# Side-chain replacements in a minibinder against ribosomal protein uL24

The target is uL24, a protein of the large ribosomal subunit, from Candidatus Marsarchaeota. Its binding site spans helices, strands and loops, and mixes hydrophobic side chains with many charged ones.

Target sequence: MVLSAKPSKQRKALYNLPWHKAIKLMSAPLSKELRQRFSVKSIPVRVNDSVKIVSGGYKGRSGKVVRVDVKRRLVFIEGITEMSQKGKTKLVGIHVSNIMITKLDLSDKYRRQILERKGVSAEIIQKEIEEAEKAESQSKSTTTQSQSKEQTEIEKEVHG

The binder has 63 residues and meets this site with two helices.

Starting binder sequence: DDEEEYKAELRAMFYAMLADAVEVMQLLEEAREEGDEEYVEELLEILDDMMDFYILYKQVIEQ

Predicted structure:
């Protein structure tokens, strides 16, 4: 007879594995809206998630995650930069404990499968993907149009 | 530390996870044969966490 470890001892060992601890420590809470829609409280932060900083010196800032550092538990957010000592602009590392996820990146099929296993319906997931893709396209187009319209109006006033 | 050492540490962690996946899959099979549905659900959650780590690892290494 093969003896197996008791489930509670096996569970503690499985949760102490370095990779497992690392991913669990990268978890950030979902926004109130996302928690209500997905019935999920927190999830490991990933590149392309949208986050809001909820504490610390950059509280109130938000943006899309462009890089993560699992060892230091940092996320780097698009547009949140500081001047380095050498005068170059670099991304600021924000600790995951200071952020809240406001929009999930659901482009990866494995993340969608994880959410489905947590009880999120495939319909809700697909609607979120479609809304995110549509909002991204509209946001880029609207921002470009608004900037172009603003520049055109200024040129009219100068020339006219 | 430096970016190459960070990536090397993350890669080592990923390969350790792959080895752990073999053990988790065997534990899952055993738990299903024993009818231990609570342990089956716990092991499936561990597999989900492996998928989460893989996705994060892929994003870091491929950037």
């Amino acid at each position: 007879m093969v003896l197996s470890a008791k489930p509670s001892k096996q569970r503690k060992a499985l949760y102490n594995l370095p990779w497992h601890k690392a991913i669990k420590l990268m978890s950030a809470p979902l926004s109130k809206e996302l928690r209500q829609r997905f019935s999920v409280k927190s999830i490991p932060v990933r590149v392309n998630d949208s986050v809001k900083i909820v504490s610390g010196g950059y509280k109130g800032r938000s943006g899309k995650v462009v890089r993560v550092d699992v060892k230091r538990r940092l996320v780097f957010i698009e547009g949140i930069t500081e001047m380095s000592q050498k005068g170059k602009t670099k991304l600021v590392g924000i600790h995951v404990s200071n952020i809240m996820i406001t929009k999930l990146d659901l482009s990866d099929k494995y993340r969608r499968q994880i959410l489905e296993r947590k009880g999120v319906s495939a319909e809700i997931i697909q609607k979120e993907i479609e809304e995110a893709e549509k909002a991204e396209s509209q946001s880029k187009s609207t921002t470009t149009q608004s900037q172009s319209k603003e520049q055109t109006e200024i040129e009219k006033e100068v020339h006219g | 530390d430096d970016e190459e050492e960070y990536k090397a540490e993350l890669r080592a962690m990923f390969y350790a996870m792959l080895a752990d996946a073999v053990e988790v899959m065997q534990l899952l099979e055993e738990a299903r044969e024993e009818g231990d549905e609570e342990y089956v659900e716990e092991l499936l959650e561990i597999l989900d966490d492996m998928m989460d780590f893989y996705i994060l690892y892929k994003q870091v290494i491929e950037q």

All structures and binding effects described here come from computation, not experiment. Each design is made from, and compared with, the reference: the best binder so far, initially the starting sequence. Replacements always refer to the binder.

## Design 1: E42A and Q63F

Problem: What follows from E42A in helix 2 together with Q63F at the C-terminus?

Solution: The design is predicted to bind much worse and is set aside. In the reference, E42 forms a salt bridge with target R11, while Q63 only grazes the target. Alanine cannot supply that charge pair, a plausible cost, but the variant has no reliable modelled pose and phenylalanine may share the blame.

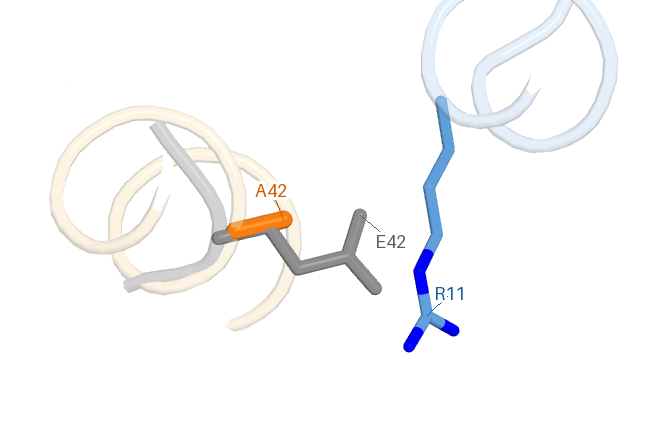
E42A near target R11, overlaid on the reference pose, with the old side chain gray, the new one orange and target residues blue. Here and below, any dashes link polar atoms that lie close in one sampled model; the discussion ignores those that don't recur across predictions.

## Design 2: L10G

Problem: How does the binder respond to L10G in helix 1?

Solution: This replacement is predicted to weaken binding, so leucine stays. L10 rests against target V70, and with glycine the binder cannot be placed confidently. Glycine removes the hydrophobic side chain and tends to destabilize helices, either of which could explain the result.

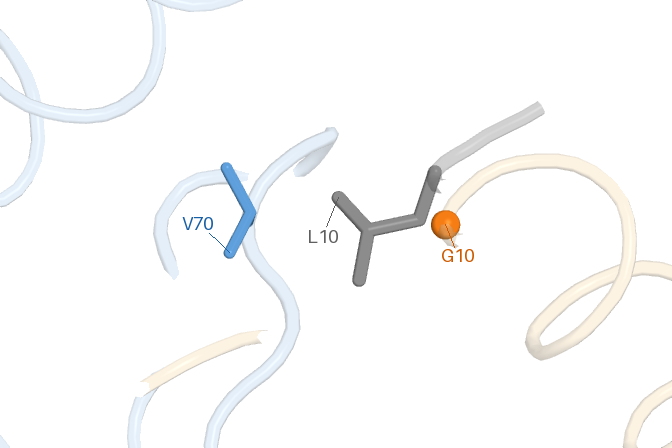
L10G beside target V70.

## Design 3: M17F and Y54L

Problem: What is the effect of M17F in helix 1 combined with Y54L in helix 2?

Solution: The pair is predicted to be very harmful and is dropped. Binder M17 lies against target W19, and binder Y54 against target Y110. A rigid phenylalanine may fit poorly where flexible methionine sits, and leucine offers less reach than tyrosine. With no trustworthy pose for the variant, both ideas remain conjecture.

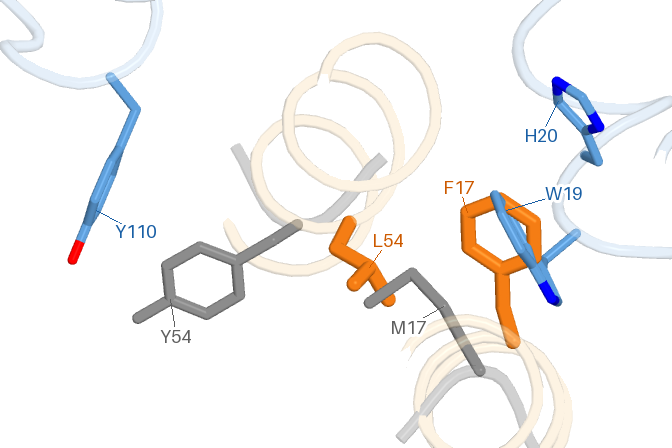
M17F and Y54L overlaid on the reference pose, with target W19, H20 and Y110.

## Design 4: L10M

Problem: What does the longer, unbranched side chain of L10M do in helix 1?

Solution: It is predicted to be harmless but no improvement, and the reference stands. Methionine touches target V70 just as leucine does, which suggests that either can serve this hydrophobic contact. Elsewhere, binder L27 gains contact with target Q10, while binder D48 stops packing against target R117.

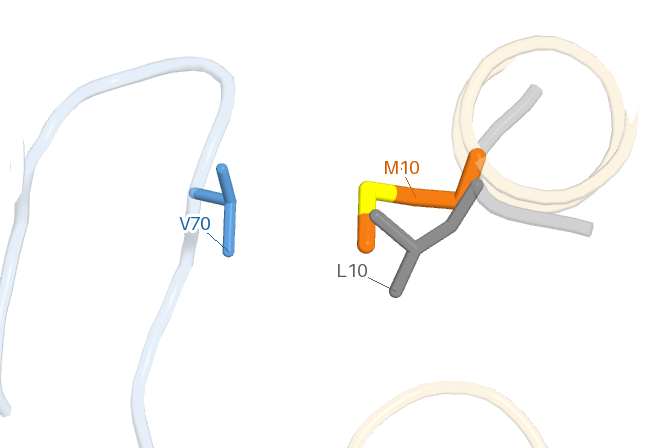
L10M next to target V70.

## Design 5: M13R and D49W

Problem: How does the binder fare with M13R in helix 1 and D49W in helix 2?

Solution: Binding is predicted to weaken sharply, and neither replacement is kept. M13 covers target P18 and W19, while D49 hydrogen-bonds to target H20 and pairs with target K24. The variant's placement is uncertain, but both changes look mismatched: one puts charge on a nonpolar patch, and the other swaps a small acid for a bulky ring.

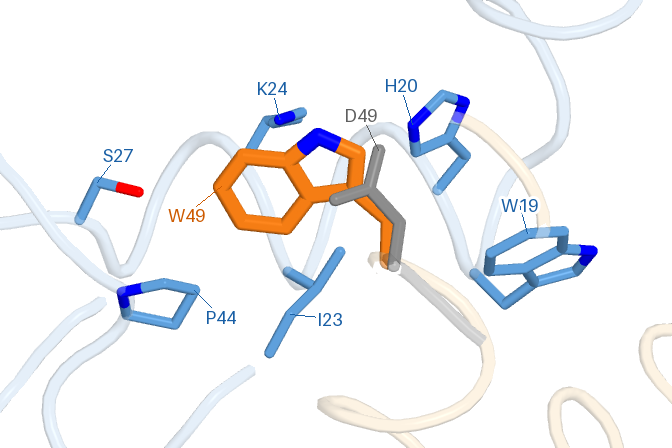
D49W overlaid on the reference pose, near target H20, I23 and K24.

## Design 6: D20M and I46Y

Problem: What comes of pairing D20M in helix 1 with I46Y in helix 2?

Solution: This design is predicted to bind worse and is discarded. Tyrosine keeps the contacts of I46 with target L14 and Y15, reaches target W19 and H20, and hydrogen-bonds to the L14 backbone. Methionine still touches target L17 but lacks the hydrogen bond from binder D20 to target W19. That loss may outweigh the gains, or tyrosine may fit less well than its contacts suggest.

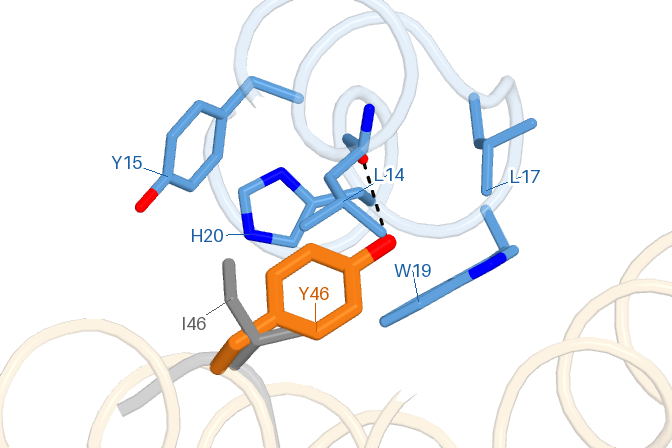
I46Y among target L14, Y15, W19 and H20.

## Design 7: E45D and I46M

Problem: What happens when neighbors in helix 2 change through E45D and I46M?

Solution: Together they are predicted to strengthen binding, and this design becomes the reference. E45 only brushes the target, whereas the shorter D45 forms a salt bridge with target R117. M46 retains target L14 and trades Y15 for W19 and H20. Better charge pairing and a more adaptable hydrophobic side chain could both contribute.

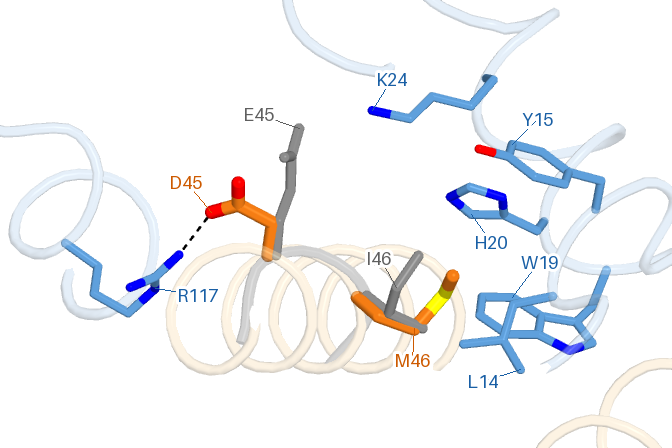
I46M and E45D with target L14, W19, H20 and R117.

## Design 8: D20V and F53M

Problem: How do D20V in helix 1 and F53M in helix 2 affect the interface?

Solution: The combination is predicted to bind far worse and is not retained. Both original residues engage target W19, D20 through a hydrogen bond and F53 through packing. Valine cannot make that side-chain bond, and methionine lacks the flat ring. Poorer recognition of W19 is a reasonable inference, although no dependable pose is available to check it.

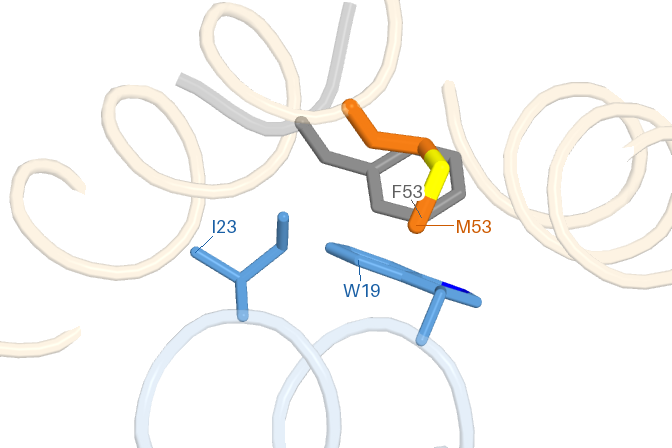
F53M near target W19 and I23.

## Design 9: E5Y and Y6K

Problem: What do E5Y and Y6K do near the start of helix 1?

Solution: They are predicted to leave binding about the same, so the reference holds. Position 5 gives up a salt bridge with target K71. At position 6, lysine loses tyrosine's contact with target V70 and hydrogen bond to the target V68 backbone, but gains a salt bridge with target D69. The exchanges may roughly cancel.

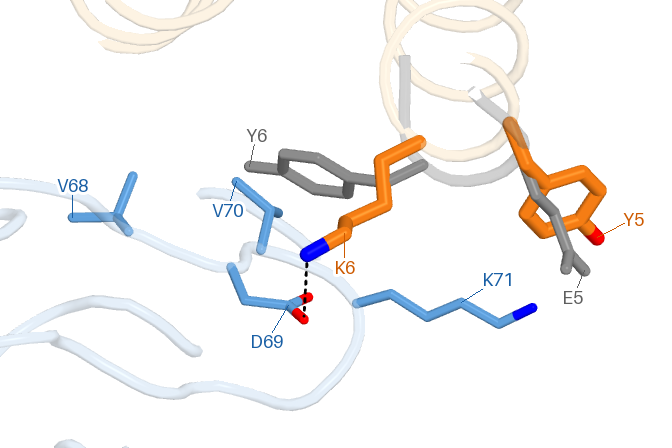
Y6K and E5Y alongside target V68, D69, V70 and K71.

## Design 10: Y54R

Problem: What is the result of Y54R alone in helix 2?

Solution: Predicted binding is essentially unchanged, and the replacement is not adopted. Y54 makes only glancing contact with target Y110 in this reference, while arginine lies against that ring. Binder L56 meanwhile loses contact with target I23, possibly offsetting any gain.

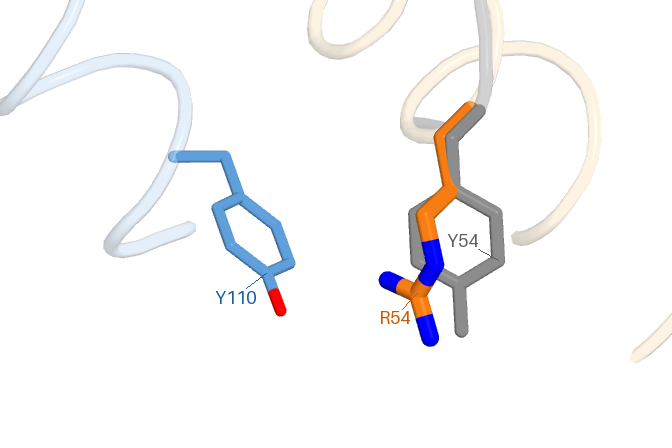
Y54R beside target Y110.

## Design 11: Y54R and Q59D

Problem: How does Y54R behave together with Q59D, further along helix 2?

Solution: The pair is predicted to be helpful, and both replacements enter the reference. D59 preserves glutamine's packing and backbone hydrogen bond with target V47, and adds packing and a salt bridge with target R46. R54 hardly meets target Y110 here. Since Y54R alone is neutral, the new acid is the likelier source of the gain, though several contacts elsewhere also change.

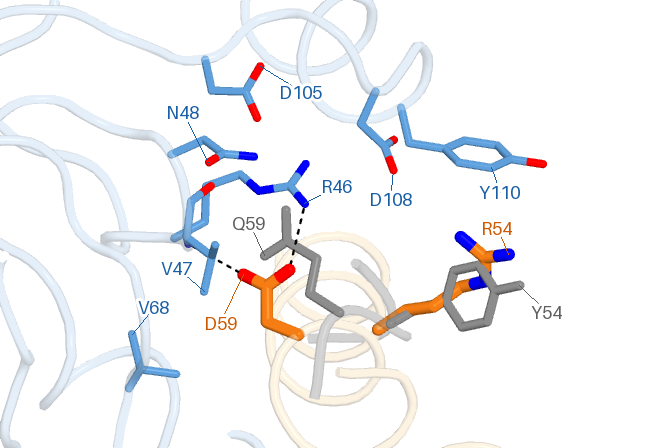
Q59D and Y54R with target R46, V47 and Y110.

## Design 12: E23D and I55E

Problem: What follows from E23D in helix 1 with I55E in helix 2?

Solution: These replacements are predicted to weaken binding and are left behind. The shorter D23 loses the salt bridge that E23 makes with target K12. E55 still touches target R46 and D108, but loses isoleucine's contact with target R111 and brings negative charge close to D108. The binder shifts, and both the lost bridge and charge repulsion may be responsible.

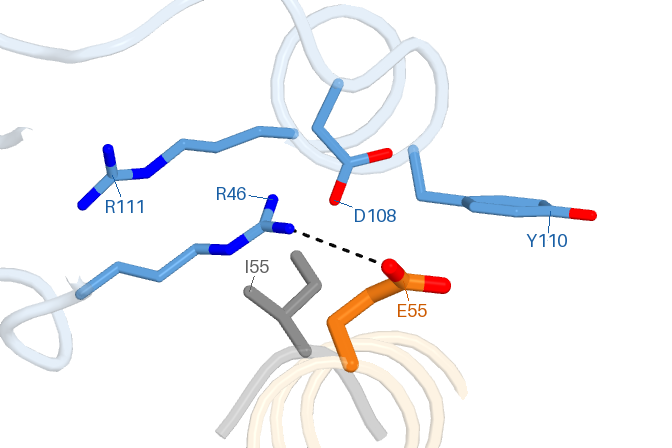
I55E among target R46, D108 and R111.

## Design 13: E23Q and F53Y

Problem: What is the effect of E23Q in helix 1 with F53Y in helix 2?

Solution: The design is predicted to bind much worse, leaving the reference in place. Uncharged Q23 loses the pairing with target K12. Y53 keeps target W19 but loses target I23, perhaps because its hydroxyl suits that nonpolar surface poorly. The pose moves, and binder L56 lets go of target M26 and V70. Neither replacement can be singled out.

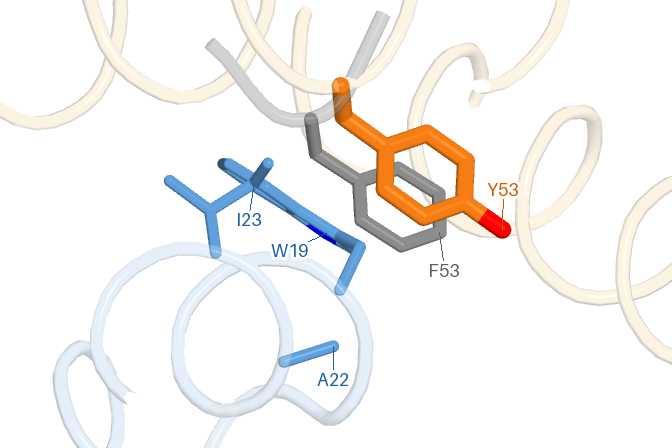
F53Y near target W19, A22 and I23.

## Design 14: L10M

Problem: What does L10M do in helix 1 of the present reference?

Solution: This time it is predicted to strengthen binding, and it is carried forward. Methionine again takes over leucine's contact with target V70, while binder R54 now settles against target Y110. These contacts do not clearly explain the difference from Design 4. The effect may depend on the replacements adopted since then.

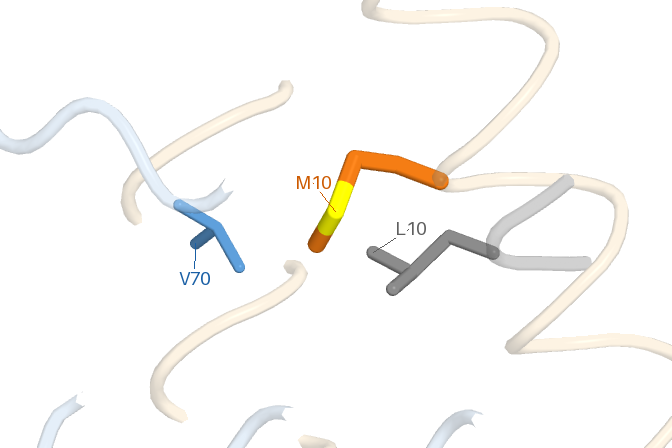
L10M with target V70.

## Design 15: Y6T and A16Q

Problem: How does helix 1 respond to Y6T and A16Q?

Solution: The pair is predicted to be harmless, without a gain, and is not kept. Threonine loses tyrosine's contacts with target D69, V70 and K71, including a backbone hydrogen bond. A16 only skims target W19, and Q16 finds no lasting partner. As in Design 9, the tyrosine appears dispensable despite its contacts.

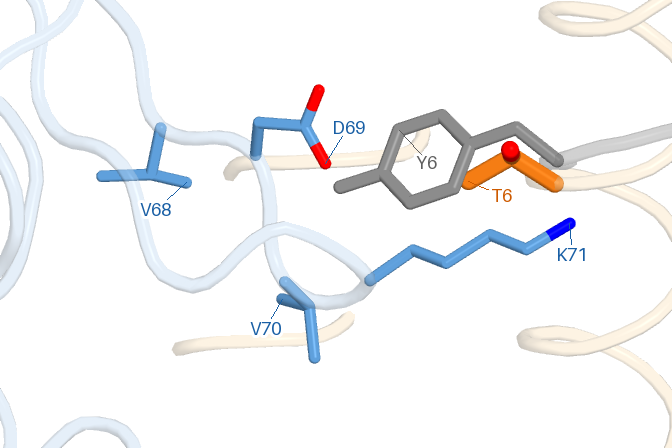
Y6T near target D69, V70 and K71.

## Design 16: L27E and D52Y

Problem: What comes of L27E in helix 1 together with D52Y in helix 2?

Solution: They are predicted to be severely harmful and are rejected. L27 has no persistent target contact in the reference, whereas D52 sits against target P44. Tyrosine might crowd that spot, or glutamate might disturb the binder's own packing. The variant's pose is too uncertain to tell.

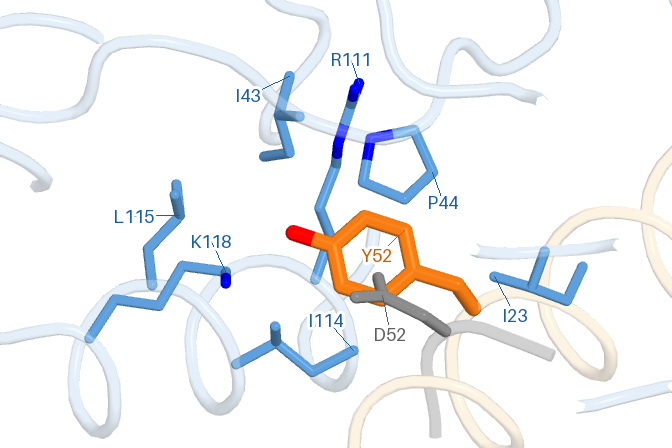
D52Y near target I23, P44, R111 and I114.

## The resulting binder

Design 14 is the best overall, carrying L10M, E45D, I46M, Y54R and Q59D. It is predicted to bind far better than the starting binder, with a confidently modelled interface.

Final binder sequence: DDEEEYKAEMRAMFYAMLADAVEVMQLLEEAREEGDEEYVEELLDMLDDMMDFRILYKDVIEQ

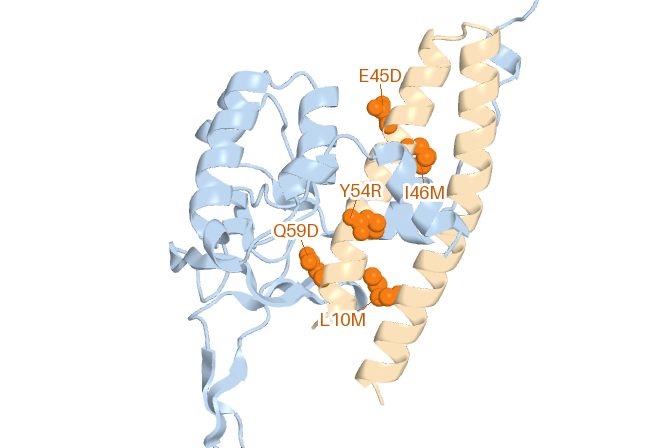
The final complex, with the target pale blue, the binder pale orange and side chains that differ from the start as orange spheres.

## What this target wants from a binder

The predictions favor hydrophobic side chains around target W19, supplied by binder M13, M17, M46, M50 and F53, with binder D20 adding a hydrogen bond. Binder M10 and L56 cover target V70, and binder I55 supplies nonpolar packing between target R46, D108 and R111.

They also favor acids facing the target's basic residues: binder D45, E41 and D48 at R117, D59 at R46, E42 at R11, E23 at K12 and D49 at K24. Binder positions 5, 6 and 54 appear more tolerant.

The predictions argue against glycine at binder position 10. Because the other unfavorable replacements come in pairs, the remaining cautions are tentative: avoid removing or shortening the acids at binder positions 20, 23 and 42, adding charge at 13 or 55, placing bulky rings at 49 or 52, or replacing F53.